# Recognizing a mixed surface on a phage portal protein

This site on a phage portal protein poses two chemical problems at once. Its leucine and isoleucine side chains offer nonpolar surface, yet the same site carries both acids and bases. A binder must cover the former while accommodating charges of either sign.

Target sequence: MSDKLEKYLSKGKSGRNDETVTVPADGENWSVRRLTTIEVRRAYELAYEDNGDPKESYNEIDVMIVKATEHDFDWNNKDLLLAFNCISKYELPPRILDNPADYAELSKAVNKFQETKDALLKEAKNSSSKTEKQAG

Starting minibinder, 70 residues: MREYVERAAKAVIEDGDDPEFTADLVLDKYPGQGQQVLAILEEIDAELPEPRPRHRALIEAVRRGIRRRQ

Modelled complex:
Amino acid sequence: MSDKLEKYLSKGKSGRNDETVTVPADGENWSVRRLTTIEVRRAYELAYEDNGDPKESYNEIDVMIVKATEHDFDWNNKDLLLAFNCISKYELPPRILDNPADYAELSKAVNKFQETKDALLKEAKNSSSKTEKQAG
Amino acid sequence: MREYVERAAKAVIEDGDDPEFTADLVLDKYPGQGQQVLAILEEIDAELPEPRPRHRALIEAVRRGIRRRQ
Repeated sequence: MSDKLEKYLSKGKSGRNDETVTVPADGENWSVRRLTTIEVRRAYELAYEDNGDPKESYNEIDVMIVKATEHDFDWNNKDLLLAFNCISKYELPPRILDNPADYAELSKAVNKFQETKDALLKEAKNSSSKTEKQAG
Repeated sequence: MREYVERAAKAVIEDGDDPEFTADLVLDKYPGQGQQVLAILEEIDAELPEPRPRHRALIEAVRRGIRRRQ
């Protein structure tokens, strides 16, 4: 009768808590959720060929951006894919966020979210403080 | 055309992309040119060292998509 066992039994029965944070990039507010260990593992599987070489078409961060934001944005819209000459939704993030600074804001948030919730909240506050000082 | 169709075939064979969605995307990219798309996919199939069920599924999805658009 382990306290650890009781914890994870309860976690499995209660379902997921889909916490999100808001991340500004390219003049839009993106809703970013935490990815699970399984989702991150899948992103790495998708980003590499069977022989272990990285794909040319997209990397694991592109996949993670899509997965972390697909509740908020339809990455599978056919008109969007056609407009950017893409086959896969995973090709879209660096194309629609073609300014490297905008892409970096979203990729940074997704990477930091794998750490802790506190790390993401701290980063968001720092960005707001910079903007507030500039505006004031 | 050929480069885009080859990218689509690679996505279905290697990356596990859905054949029906991919067929629909390619046919919408090249409206009225479905037979040309199909010909390219059949050439790719002939060049493969062995049959690929996922590529054959893409070919069939393209055939269905051509029919739906007539």

The binder's first helix meets target loop residues N85 to I87 and the charged E49, K55 and E91. Its second helix lies against target K78, L81 and L82.

All structures and binding changes here come from computation rather than laboratory measurement. Each mutant is made from, and compared with, the best design so far, called the incumbent.

## D24Y and K29E

The D24Y/K29E mutant is predicted to bind far less strongly than the incumbent. Binder D24 forms a salt bridge with target K78, while K29 rests on target L82 and hydrogen-bonds to N85. The mutant has no reliably modelled pose, and neither replacement can be blamed alone.

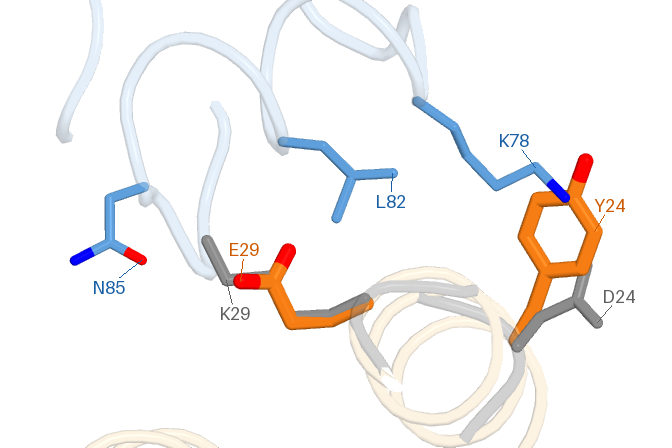
K29E and D24Y are overlaid on the earlier pose, with old side chains gray, new ones orange, and target K78, L82 and N85 blue. Dashes in these pictures mark polar contacts in a single prediction; the discussion ignores those that don't recur across predictions.

## D15Y and K29W

Introduce D15Y and K29W, and predicted binding declines steeply. Bulky, neutral rings replace both the aspartate that pairs with target K55 and the flexible lysine beside target L82. Lost polar contacts or crowding could be responsible, but the rings cannot be placed with confidence.

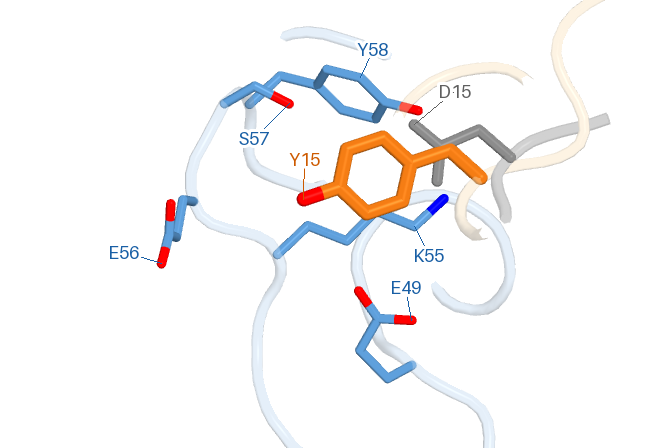
D15Y is shown with target E49, K55, E56, S57 and Y58.

## D15R and F21N

With D15R and F21N, affinity is expected to fall sharply. Arginine reverses the charge facing target K55, and asparagine removes the ring lying against target N76 and L81. Either could hurt, although the new geometry is uncertain.

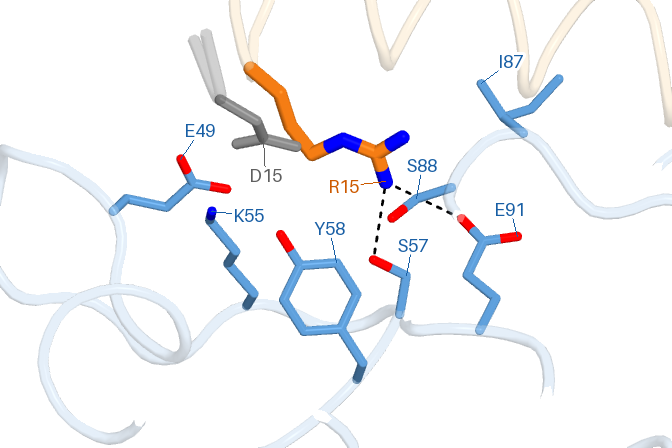
D15R is shown with target residues including E49, K55 and Y58.

## Y4H and D15W

The Y4H/D15W mutant binds much more weakly in the prediction. Binder Y4 covers target N85 and I87 and hydrogen-bonds to the C86 backbone. Histidine offers less nonpolar surface, while tryptophan forfeits the salt bridge to target K55. No dependable pose emerges to test either explanation.

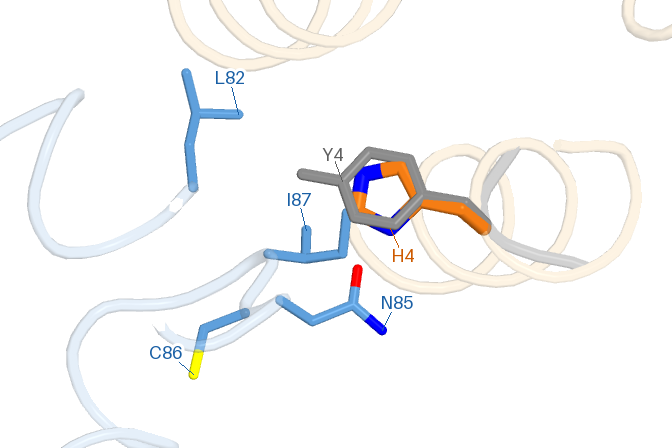
Y4H is overlaid on the earlier pose beside target L82, N85, C86 and I87.

## F21A and L25Y

Making F21A and L25Y lowers computed binding. Binder L25 normally nestles among target K78, L81, L82 and I87. The mutant docks differently, with Y25 against target R42, L46 and K67 and A21 lacking a lasting contact. Shrinking one side chain while enlarging the other apparently spoils the original fit.

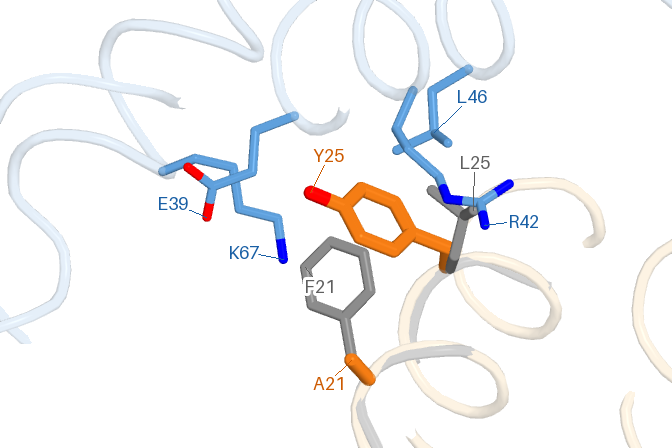
L25Y and F21A are shown with the old binder overlaid on the new pose, beside target E39, R42, L46 and K67.

## F21H and G32D

Given F21H and G32D, expected affinity decreases. Histidine makes the ring facing target N76 and L81 more polar, while aspartate restricts a binder loop position that has no regular target partner. The modelled placement is too doubtful to distinguish these effects.

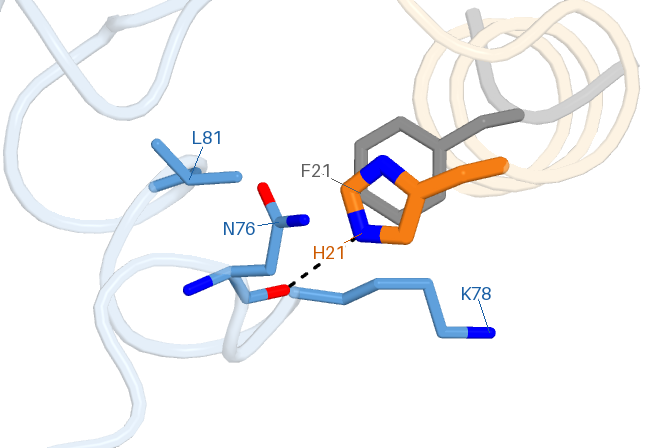
F21H is shown with target N76, K78 and L81.

## D15L and K29R

The D15L/K29R mutant is modelled as a far weaker binder. Leucine cannot form a salt bridge with target K55. Arginine preserves the charge near target L82 and N85 but has a broader tip. Without a trustworthy pose, the cause remains open.

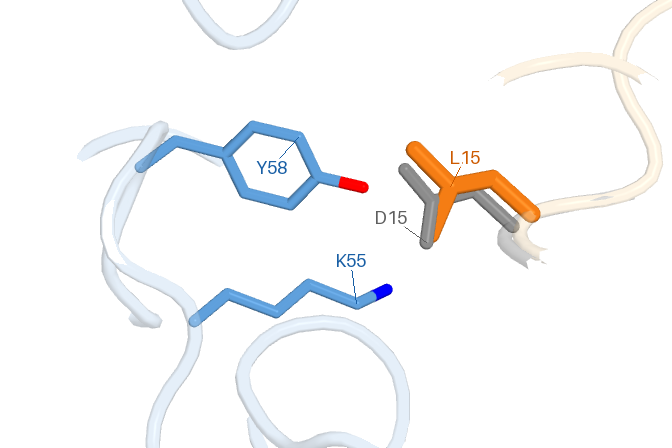
D15L is shown with target K55 and Y58.

## R7K and A8E

Introduce R7K and A8E, and a large decline in binding is predicted. Binder R7 hydrogen-bonds to the target N85 backbone, leans on I87 and pairs with E91, a combination lysine may not reproduce. Glutamate adds charge where A8 grazes nonpolar target I87. Both explanations are tentative, since the mutant's placement is unresolved.

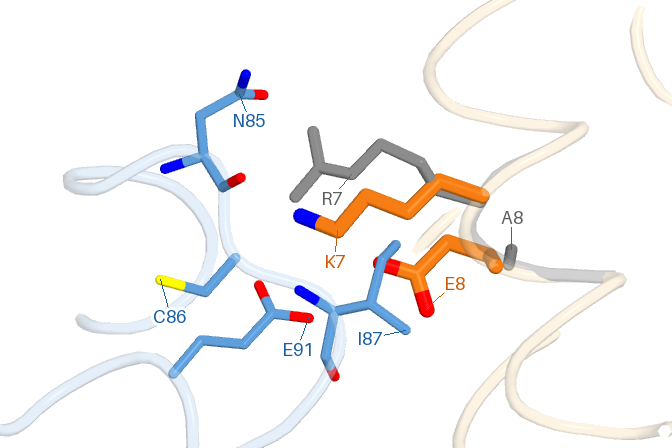
R7K and A8E are overlaid on the earlier pose beside target N85, C86, I87 and E91.

## D15H and D17N

With D15H and D17N, affinity is expected to increase. Binder H15 gives up the salt bridge to target K55 but lies against that lysine and hydrogen-bonds to target E49. Histidine may suit a position between opposite charges. Binder loop residue N17 only brushes target I87 and S88, as D17 does, though it could also contribute. Both replacements enter the incumbent.

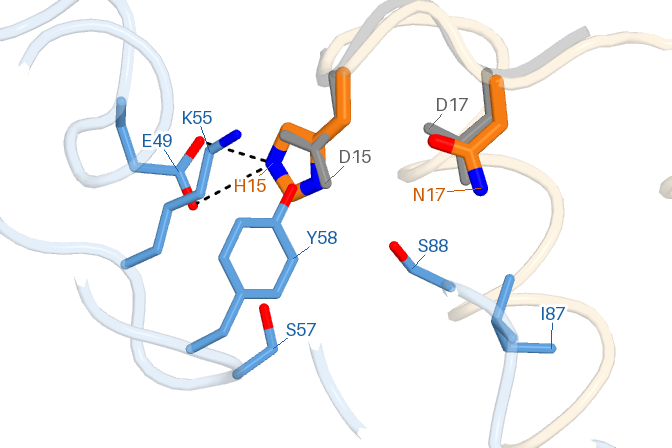
D15H and D17N are shown with target E49, K55, S57, Y58, I87 and S88.

## Y4F and E20R

The Y4F/E20R mutant is predicted to bind more strongly and becomes the incumbent. Binder F4 loses the hydrogen bond to target C86 but stays against N85 and I87, so the hydroxyl seems dispensable. Binder position 20 makes no persistent contact before or after, while H15 gains packing against target E49. These contacts do not clearly explain the gain.

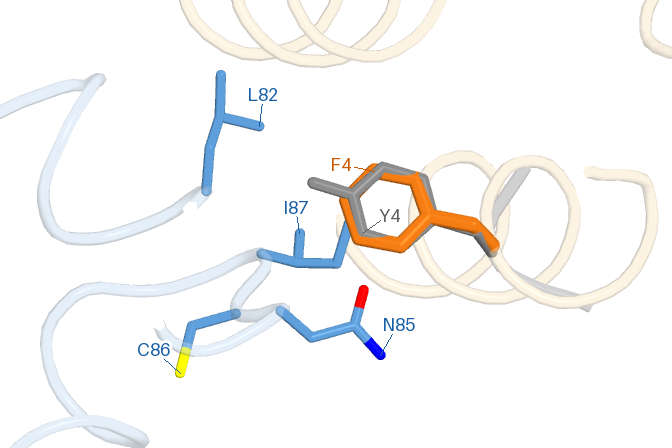
Y4F is shown with target L82, N85, C86 and I87.

## R7V and K29I

Making R7V and K29I brings a severe drop in computed binding. These branched hydrocarbons cannot supply the hydrogen bonds that both original residues make to target N85, and valine cannot pair with target E91. Those losses plausibly matter, though no reliable complex is obtained.

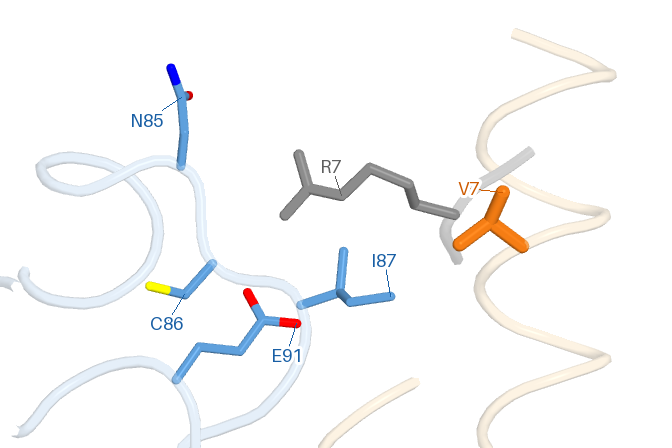
R7V is shown with target N85, C86, I87 and E91.

## E14R and K29G

Given E14R and K29G, expected affinity rises, and both are carried forward. Binder R14 turns a like-charge encounter with target E49 into a salt bridge, while binder K10 loses its own bridge to that acid. G29 surrenders the hydrogen bond to target N85 and scarcely reaches L82, but binder F4 now packs against L82, and D24 against target K78. Better charge matching is a plausible cause, though neither replacement is tested alone.

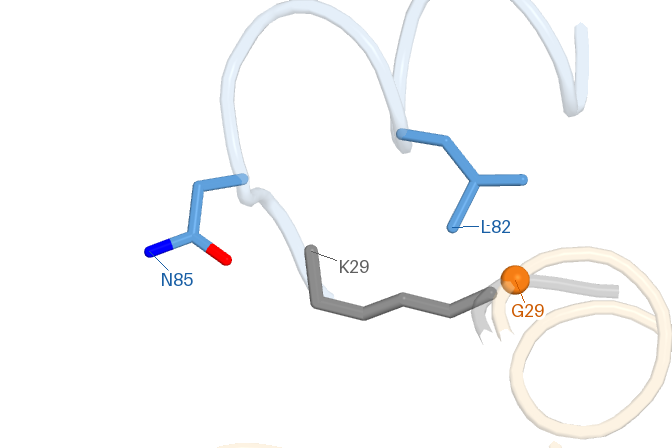
K29G is shown with target L82 and N85.

## F4M and A8I

The F4M/A8I mutant is computed to bind far less strongly than the incumbent. Binder F4 by now spans target L82, N85, C86 and I87. Methionine lacks its flat face, and isoleucine may crowd the spot where A8 skims target I87. The new contacts cannot be assigned confidently.

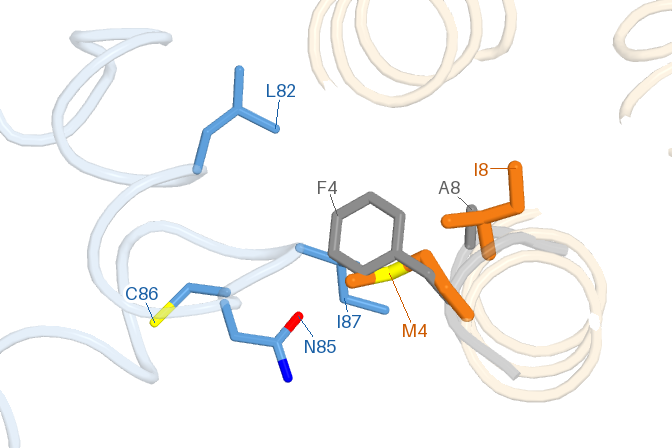
F4M and A8I are shown with target L82, N85, C86 and I87.

## F21S and D28Y

Introduce F21S and D28Y, and predicted binding declines. Binder Y28 keeps the packing of D28 against target K78, adds D79 and L82, and hydrogen-bonds to D79. However, S21 abandons target N76, K78 and L81. Binder D24 trades packing for a salt bridge with K78, and R7 approaches the like charge of target R95. The lost ring may outweigh the new contacts.

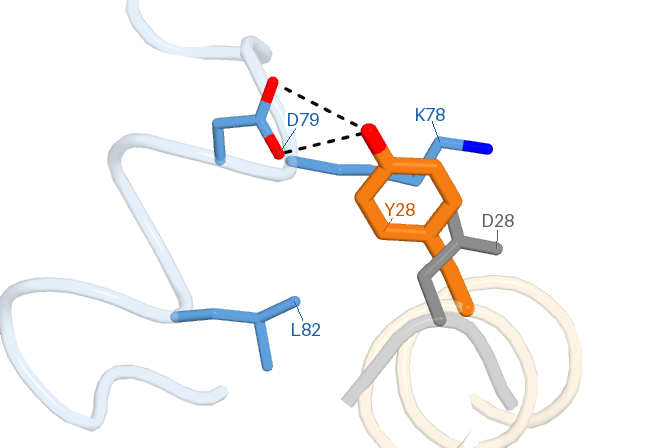
D28Y is shown with target K78, D79 and L82.

## R14E and H15D

With R14E and H15D, affinity is expected to decrease. Restoring the binder's original acids recovers the salt bridge to target K55 but sacrifices the salt bridge and hydrogen bond to target E49. Both acids now sit near E49, suggesting that complementing this glutamate matters more than pairing with the lysine.

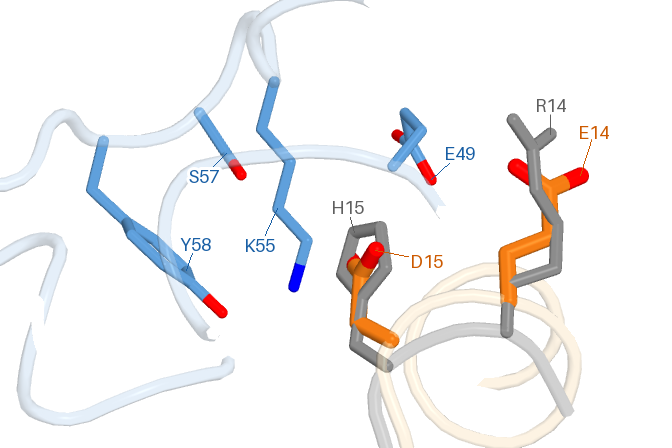
H15D and R14E are shown with target E49, K55, S57 and Y58.

## F4W and L25I

The F4W/L25I mutant is predicted to bind much less strongly. Binder F4 and L25 both touch target L82 and I87. The replacements remain hydrophobic but enlarge one side chain and move the branch point of the other. Shape therefore seems important, although no convincing pose reveals a specific clash.

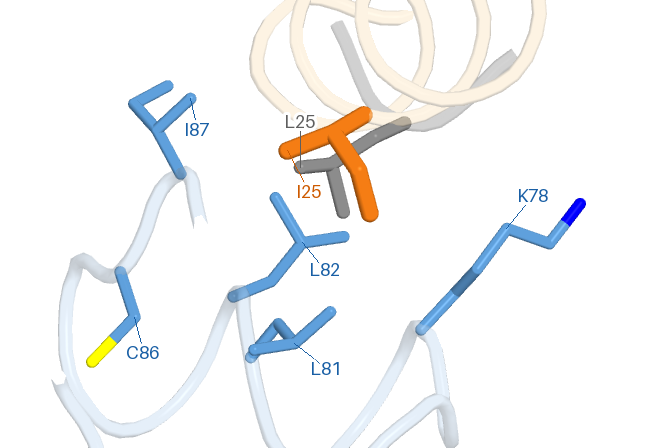
L25I is shown with target K78, L81, L82, C86 and I87.

## N17H and L25W

Making N17H and L25W greatly reduces modelled binding. Binder N17 has only glancing contact with target I87 and S88, whereas L25 sits among target K78, L81, L82 and I87. Tryptophan may be too large there, but the pose is uncertain and a cost from histidine cannot be excluded.

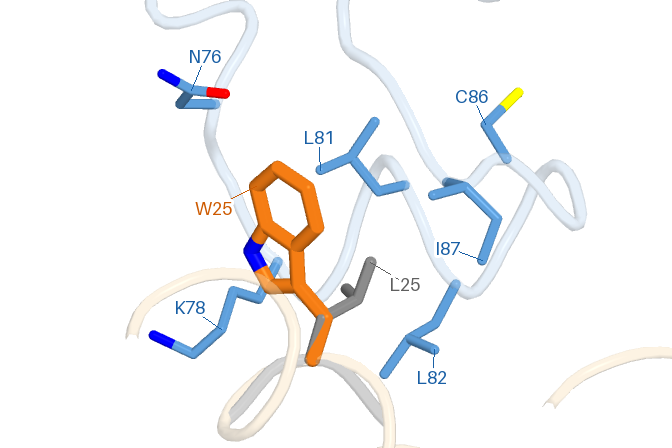
L25W is overlaid on the earlier pose beside target N76, K78, L81, L82, C86 and I87.

## What the target asks of a binder

The best design is the incumbent established by E14R and K29G, which also carries Y4F, D15H, D17N and E20R. It is predicted to bind far better than the starting design, with a confidently modelled interface.

Final sequence: MREFVERAAKAVIRHGNDPRFTADLVLDGYPGQGQQVLAILEEIDAELPEPRPRHRALIEAVRRGIRRRQ

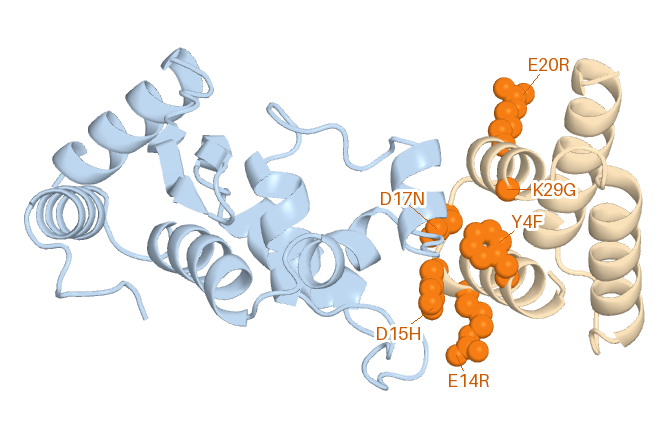
The final complex shows the target in pale blue and the binder in pale orange, with side chains that differ from the start as orange spheres.

The predictions favor a nonpolar core of binder F4, F21 and L25 over target L81, L82 and I87. Around it, they favor binder R7 reaching the target N85 backbone and E91, and binder R14 and H15 offering a positive charge and a hydrogen bond to target E49. Binder D24 and D28 remain beside target K78, while position 29 can do without a side chain.

Because replacements come in pairs, individual preferences remain inferences. On that footing, the predictions argue against placing acids at both binder positions 14 and 15, shortening R7, putting small or polar residues at position 21, or reshaping F4 and L25, even with other hydrophobic side chains.